The starting design was a 112-residue nanobody (VHH) modelled against a putative S-adenosylmethionine-dependent methyltransferase from Lactobacillales, possibly a single domain of that protein. All structures and binding outcomes described here came from computation, not from experiment.

Target sequence: MANLDLQFADKRKYDHVLDIGVGNGATTKYISTHFFCNSIIGIDISEKAIEQAKTKNLENNIRFEKRDIKETQYPSESFELICAFQNHFHWEDLHQSFLEIKRIMSKDGILL

Starting nanobody: EVQLVESGGGLVQAGGSLRLSCVASGITVDRNILAWYRQPPGNERDWVATIFGNFISYADSVKGRFTVSRDNAKNTLYLQMNSLEPEDTATYYCWDGDNKIWGQGTLVTVSS

A model of the two together, with the target as the first chain:
Amino acid sequence: MANLDLQFADKRKYDHVLDIGVGNGATTKYISTHFFCNSIIGIDISEKAIEQAKTKNLENNIRFEKRDIKETQYPSESFELICAFQNHFHWEDLHQSFLEIKRIMSKDGILL
Amino acid sequence: EVQLVESGGGLVQAGGSLRLSCVASGITVDRNILAWYRQPPGNERDWVATIFGNFISYADSVKGRFTVSRDNAKNTLYLQMNSLEPEDTATYYCWDGDNKIWGQGTLVTVSS
């Protein structure tokens, strides 16, 4: 059963990681230095934020994409770790966003 | 079959406390998007709080007074209500956002 508490946050290695609400890319870089990640995708609804994040982060395992978390279009069960360190969800969209996160998170995945 | 059964409602004086329970079957409370709603007499159903994994969000009107928690072993969601006011009088509902299933509700009456 997936455990979403701090004990799973102590795992240090993940295959596919999603960072939601990346802004300037700082949290995405923090994730890449804190965990051993084979790939990280950072998403934001703002194209301008994504363009800025791309120019500041040139690592081969990090990509930035403009996506709406309510409807990402990623395949189901794509990510072992999903991070949303800054609470970017509005209460009206809260449930739709959580359903999409649940869909794209792997069976034993972790949301931080 | 998903079922949600609320209990713990009753009559309480203003300033008092009450803990509501929502016993779930057909789902696990640590995996689903779960919420509390309330319907004051003669009014529409209002969102109170949502829990998904380690994320909990509250309506402004209850923040600091109400606390959501869960007991995974009992498959039960709780709403601890403190500093109750007459305006908190309502039928309280547990909601499973994954399946869009409502409980039958439990009535809370707060007297002045």
């Amino acid at each position: 059963m997936a455990n979403l508490d701090l004990q799973f946050a102590d795992k240090r290695k993940y295959d596919h990681v999603l960072d939601i609400g990346v802004g300037n890319g700082a949290t995405t870089k923090y994730i890449s230095t804190h965990f051993f990640c084979n790939s990280i995708i950072g998403i934001d609804i703002s194209e301008k934020a994504i363009e800025q994040a791309k120019t500041k982060n040139l690592e081969n395992n990090i990509r930035f994409e403009k996506r709406d978390i309510k409807e990402t279009q990623y395949p189901s069960e794509s990510f072992e770790l999903i991070c949303a360190f800054q609470n970017h969800f509005h209460w009206e969209d809260l449930h739709q966003s959580f359903l999409e996160i649940k869909r794209i998170m792997s069976k034993d995945g972790i949301l931080l | 079959e998903v079922q949600l059964v609320e209990s713990g409602g009753g009559l309480v004086q203003a300033g008092g406390s009450l803990r509501l329970s929502c016993v779930a079957s057909g789902i696990t409370v640590d995996r689903n998007i779960l919420a509390w709603y309330r319907q004051p007499p003669g009014n529409e159903r209002d969102w109170v709080a949502t829990i998904f994994g380690n994320f909990i969000s509250y309506a402004d009107s209850v923040k600091g007074r109400f606390t959501v928690s869960r007991d995974n072993a009992k498959n039960t969601l709780y709403l601890q209500m403190n500093s109750l006011e007459p305006e908190d009088t309502a039928t309280y509902y547990c909601w499973d956002g994954d399946n869009k299933i409502w409980g039958q509700g439990t009535l809370v009456t707060v007297s002045s």

Residues are numbered sequentially along each chain, not by an antibody scheme. The nanobody sat against a largely hydrophobic helical surface of the target. In CDR1, Ile33 lay against target Phe98 and Leu99, and Arg31 made a backbone hydrogen bond with target Lys102. In CDR2, Thr50 touched target Leu94, His95 and Phe98 and hydrogen-bonded to the histidine, while binder Phe52 and Phe55 both reached target Phe98 and Leu111. In CDR3, Trp95 met target His95, and Asp98 formed a salt bridge with target Lys102. Framework residues Tyr37 and Trp47 rested on target His95 and Trp91, respectively.

Each round mutated the template, meaning the best design up to that point.

## Round 1: Ile33→Trp

The CDR1 mutation Ile33→Trp sharply decreased predicted affinity and was discarded. Isoleucine had fitted against target Phe98 and Leu99, whereas the tryptophan variant could not be placed reliably on the target. The much larger indole ring probably needed more room than this site offered.

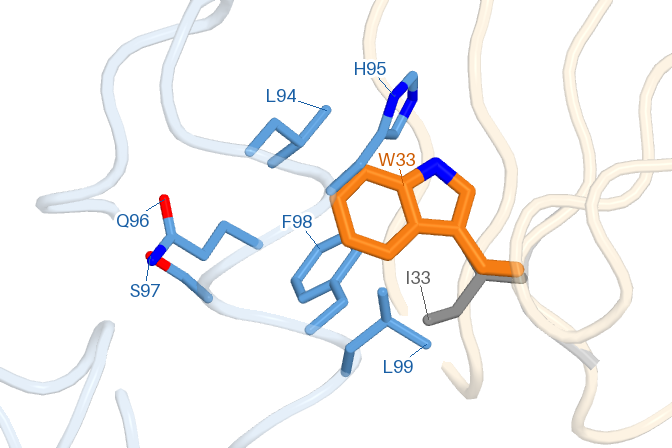
Ile33→Trp laid onto the template's pose near target Phe98 and Leu99, with the old side chain in gray, the new one in orange and target residues in blue. These views use one predicted model apiece and draw its polar contacts as dashes; the text counts only contacts that most of the models share.

## Round 2: Phe55→Met and Gly97→Ala

With Phe55→Met in CDR2 and Gly97→Ala in CDR3, the design ranked higher and became the template. Met55 kept the contacts with target Ala84, Phe98 and Leu111 but gave up Leu112. Ala97, like the glycine, only grazed target Leu99, and binder Arg31 gained a hydrogen bond to the backbone of target Lys107. Flexible methionine may have fitted the hydrophobic patch better, or alanine may have steadied CDR3, but neither mutation was tested alone.

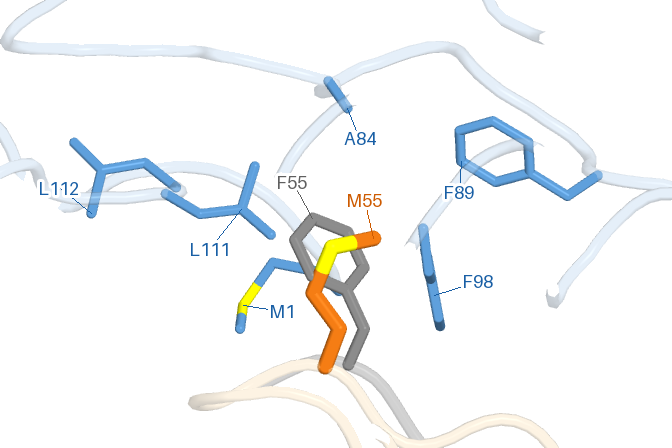
Phe55→Met beside target Ala84, Phe89, Phe98, Leu111 and Leu112.

## Round 3: Met55→Ile

Met55→Ile left predicted affinity about the same, so methionine stayed. Isoleucine lost the contact with target Ala84 but still covered Phe98 and Leu111. All three side chains tried here reached those two target residues, suggesting that hydrophobic cover of this pair mattered more than exact shape.

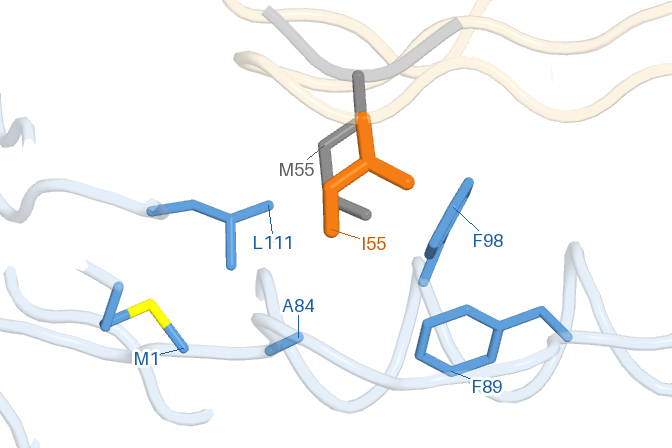
Met55→Ile with target Ala84, Phe89, Phe98 and Leu111.

## Round 4: Thr28→Pro and Asp98→Asn

Combining Thr28→Pro in CDR1 with Asp98→Asn in CDR3 made the modelled interaction much weaker, and both were dropped. Thr28 had made no consistent target contact, while Asp98 had paired with target Lys102. The variant had no dependable binding pose. Proline could have distorted CDR1, and neutral asparagine cannot form a salt bridge, but their effects could not be separated.

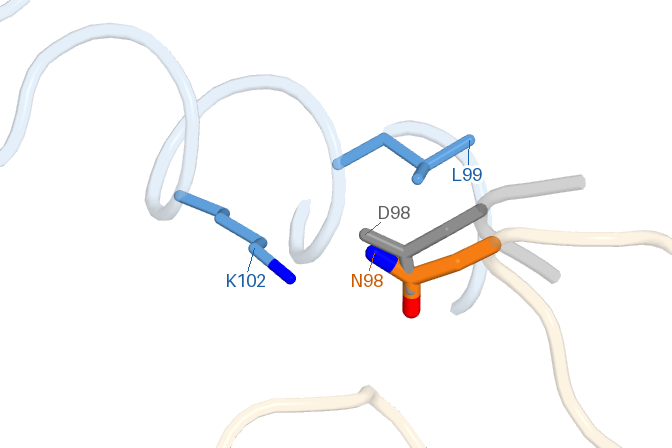
Asp98→Asn near target Leu99 and Lys102.

## Round 5: Asn54→Asp

Asn54→Asp in CDR2 ranked about level with the template and was not adopted. Asparagine had lacked a regular partner on the target. Aspartate hydrogen-bonded to target His16, but with the nanobody in a different pose, so this bond was not a simple addition to the existing interface.

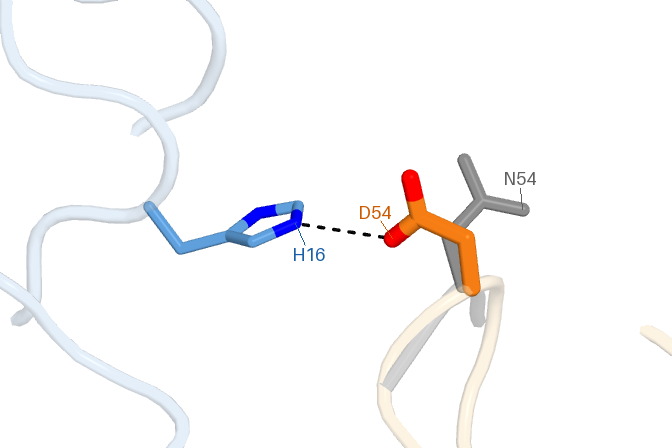
Asn54→Asp near target His16, with the old binder laid onto the new pose.

## Round 6: Ala97→His

Ala97→His in CDR3 ranked far lower, and alanine was retained. The methyl group had just brushed target Leu99, and with histidine no convincing complex emerged. Light contact need not mean spare room, and the imidazole ring may have crowded the target helix or the binder's own loop.

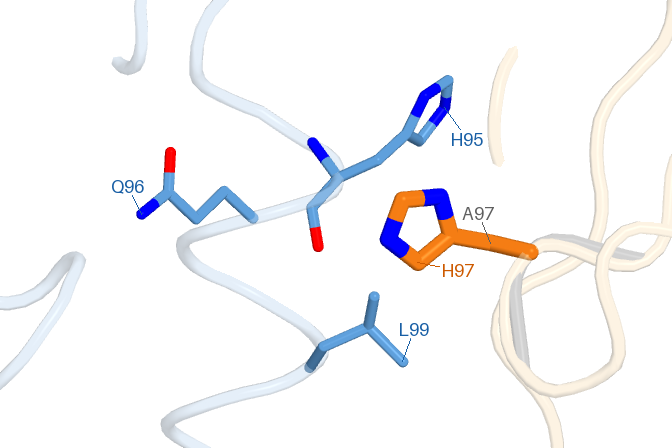
Ala97→His laid onto the template's pose beside target His95, Gln96 and Leu99.

## Round 7: Ile33→Ala and Phe52→Asp

Ile33→Ala in CDR1 and Phe52→Asp in CDR2 together caused a large decrease in predicted affinity and were rejected. Ile33 had covered target Phe98 and Leu99, and Phe52 had lain against target Phe98, Ile101, Lys102 and Leu111. The variant could not be positioned with confidence. It removed hydrophobic bulk at both sites and brought a charge to a mostly nonpolar patch, either of which could have been costly.

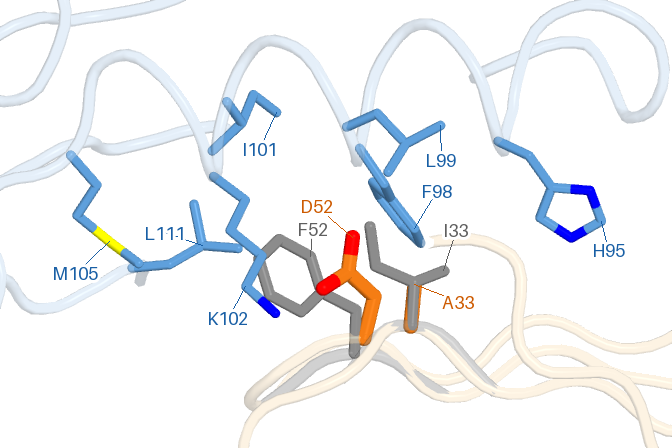
Phe52→Asp and Ile33→Ala laid onto the template's pose, with target Phe98, Leu99, Ile101, Lys102 and Leu111.

## Round 8: Thr50→Lys

After Thr50→Lys in CDR2, the modelled interaction became far weaker, and the template stood. Threonine had nestled against target Leu94, His95 and Phe98, hydrogen-bonding to His95. In the variant's altered pose, lysine instead hydrogen-bonded to target Gln73, touched Pro75 and lay near the like charge of target Arg103. A long, charged side chain apparently did not fit the original site.

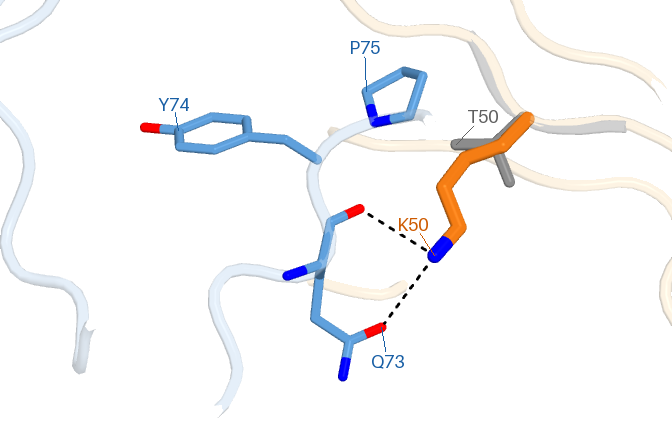
Thr50→Lys near target Gln73, Tyr74 and Pro75, with the old binder laid onto the new pose.

## Round 9: Asn54→Met and Trp95→Asn

The variant carrying Asn54→Met in CDR2 and Trp95→Asn in CDR3 ranked much lower and was set aside. Met54 touched target Leu112 and formed a backbone-to-backbone hydrogen bond with target Leu111. Asn95, however, lost the tryptophan's contact with target His95, which also lost its packing with binder Tyr37 and its hydrogen bond with binder Thr50. These losses plausibly outweighed the gains, although neither mutation was isolated.

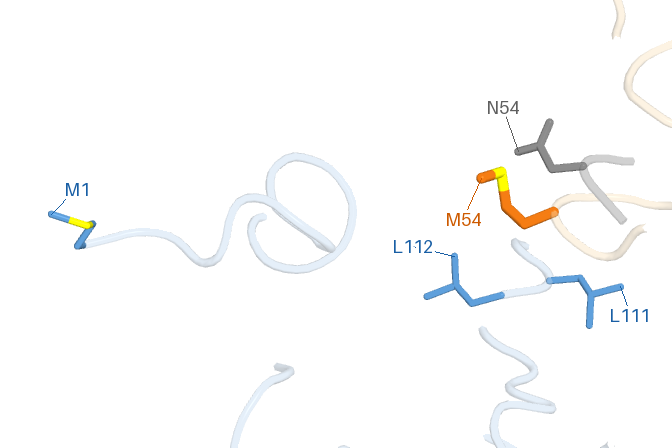
Asn54→Met beside target Met1, Leu111 and Leu112.

## Round 10: Ser57→Val

Ser57→Val in CDR2 increased predicted affinity and joined Met55 and Ala97 in the template. Serine had scarcely reached target Leu94, whereas valine packed against it. Replacing a small polar group with a branched aliphatic one probably extended the hydrophobic interface without disturbing its neighbours.

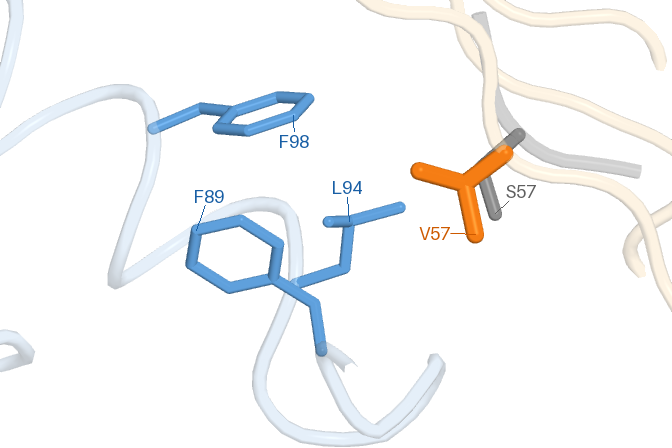
Ser57→Val with target Phe89, Leu94 and Phe98.

## Round 11: Phe52→Trp and Ala97→Ser

Phe52→Trp in CDR2, paired with Ala97→Ser in CDR3, weakened the modelled interaction, so neither was kept. Tryptophan preserved the contacts with target Phe98, Ile101, Lys102 and Leu111 and added Met105. Where alanine had skimmed target Leu99, serine touched and hydrogen-bonded to target His95, but binder Trp95 lost its contact with that histidine. The new contacts may not have compensated for this lost aromatic packing, and either mutation could have been responsible.

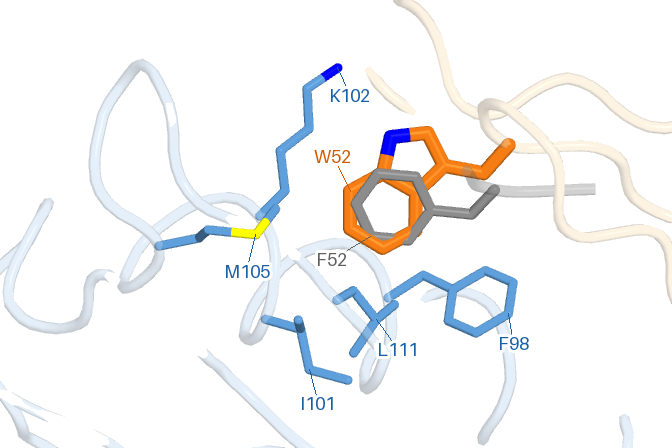
Phe52→Trp among target Phe98, Ile101, Lys102, Met105 and Leu111.

## Round 12: Phe52→Trp and Ala97→Asp

When Phe52→Trp was combined with Ala97→Asp, predicted affinity decreased steeply and the template was unchanged. No reliable pose remained to compare with the packing of binder Phe52 and Ala97. This variant differed from the previous one only at binder position 97, so aspartate was less well tolerated than serine in this background, perhaps because its charge would lie near target Leu99.

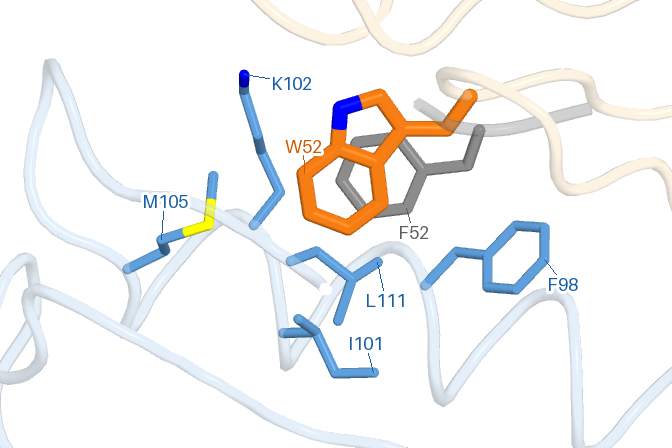
Phe52→Trp shown with target Phe98, Ile101, Lys102, Met105 and Leu111.

## Round 13: Ala35→Glu

Ala35→Glu in CDR1 ranked far below the template and was discarded. Alanine had made only marginal contact with target His95, while glutamate packed against it and formed a hydrogen bond. At the same time, binder Tyr37 and Thr50 lost their contacts with that histidine, including the threonine's hydrogen bond. The longer, charged side chain seems to have displaced a better arrangement.

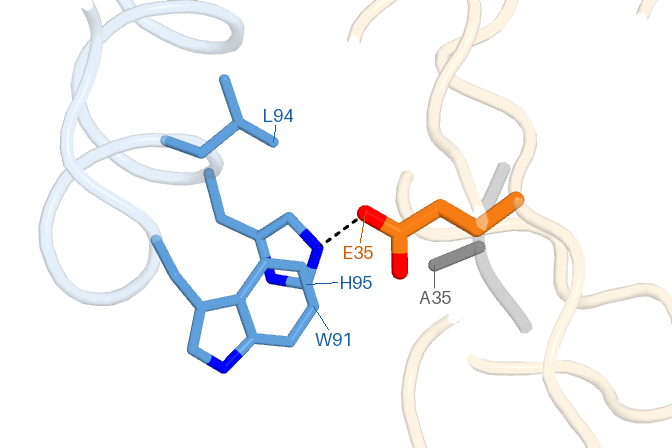
Ala35→Glu beside target Trp91, Leu94 and His95.

## Round 14: Asp98→Ser

Asp98→Ser in CDR3 made little difference to predicted affinity, and aspartate remained. Serine gave up the salt bridge and only brushed target Leu99 and Lys102. Binder Arg31 also exchanged its backbone hydrogen bond with target Lys102 for a bond to the backbone of target Gly109. The salt bridge therefore appeared dispensable, and its loss alone was unlikely to explain round 4.

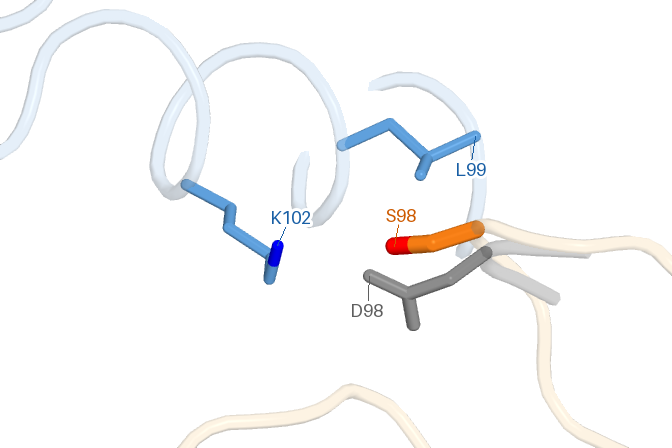
Asp98→Ser near target Leu99 and Lys102.

## Round 15: Thr50→His and Phe52→Glu

The CDR2 pair Thr50→His and Phe52→Glu greatly weakened the modelled interaction and was not carried forward. The original residues had together covered target Leu94, His95, Phe98, Ile101, Lys102 and Leu111, but the variant found no well-defined placement. Extra bulk at binder position 50 and a charge at 52 were both plausible causes, in line with rounds 7 and 8.

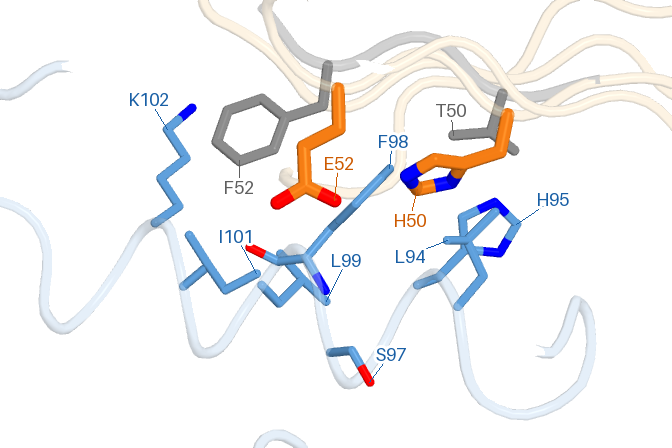
Thr50→His and Phe52→Glu laid onto the template's pose, with target Leu94, His95, Phe98, Ile101 and Lys102.

## Round 16: Phe52→Leu

Phe52→Leu produced a large decrease in predicted affinity, so phenylalanine stayed. Leucine still touched target Phe98, Ile101 and Leu111 but not Lys102. Binder Arg31 and Asn54 gained hydrogen bonds to the target backbone at Gly109 and Leu111, respectively, while binder Tyr37 and Thr50 lost hold of target His95. Hydrophobicity alone was seemingly insufficient, and the flat phenyl ring may have helped seat the whole nanobody.

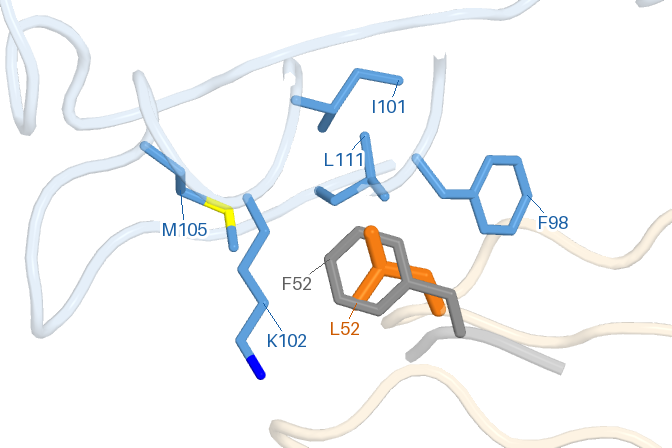
Phe52→Leu among target Phe98, Ile101, Lys102, Met105 and Leu111.

## Round 17: Trp95→Tyr

With Trp95→Tyr in CDR3, the ranking was essentially unchanged, and the template kept tryptophan. Tyrosine maintained the packing against target His95, which binder Ala97 now also contacted. Set beside the asparagine variant of round 9, this suggested that either aromatic ring could serve here.

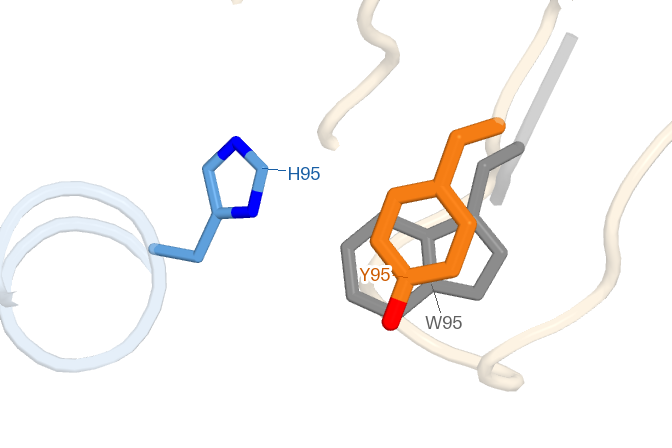
Trp95→Tyr beside target His95.

## Round 18: Ile33→Met

Ile33→Met in CDR1 ranked much lower and was rejected. Isoleucine had rested on target Phe98 and Leu99, but the methionine variant gave no trustworthy pose despite its similar size and hydrophobicity. Together with the tryptophan and alanine variants, this pointed to a need for isoleucine's compact, branched shape.

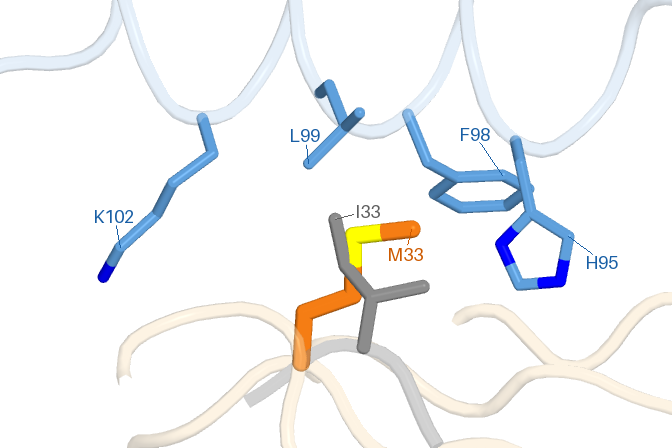
Ile33→Met laid onto the template's pose near target His95, Phe98, Leu99 and Lys102.

## The final design and what the predictions favored

The best design was that of round 10, carrying Phe55→Met, Ser57→Val and Gly97→Ala. It ranked far higher than the starting nanobody, and its interface was predicted with moderate confidence.

Final nanobody: EVQLVESGGGLVQAGGSLRLSCVASGITVDRNILAWYRQPPGNERDWVATIFGNMIVYADSVKGRFTVSRDNAKNTLYLQMNSLEPEDTATYYCWDADNKIWGQGTLVTVSS

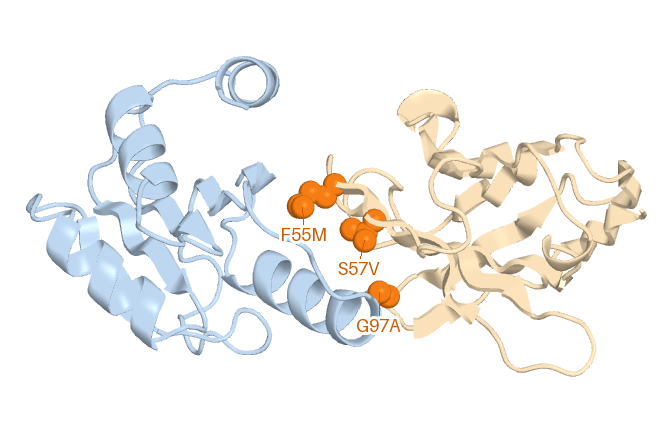
The final complex, with the target in pale blue, the binder in pale orange and the side chains that differ from the start as orange spheres.

The predictions favored a binder that closely matched the hydrophobic surface around target Phe98. Binder position 33 did best with isoleucine against target Phe98 and Leu99, and position 52 with phenylalanine against target Phe98, Ile101, Lys102 and Leu111. Binder position 55 accepted methionine or isoleucine, with methionine touching target Phe89, Phe98 and Leu111 in the final model. Valine at binder position 57, covering target Leu94, gave the only improvement traceable to a single mutation.

Around target His95, the predictions favored keeping binder Tyr37, the small hydrogen-bonding Thr50 and an aromatic ring at position 95, with alanines at positions 35 and 97. The salt bridge from binder Asp98 appeared optional. The models argued against bulky or charged residues at binder positions 35, 50 and 97, against acidic residues at 52, and against even the conservative Ile33→Met and Phe52→Leu. They also disfavored new hydrogen bonds gained at the expense of the existing packing around target His95, since every variant that made that exchange ranked lower.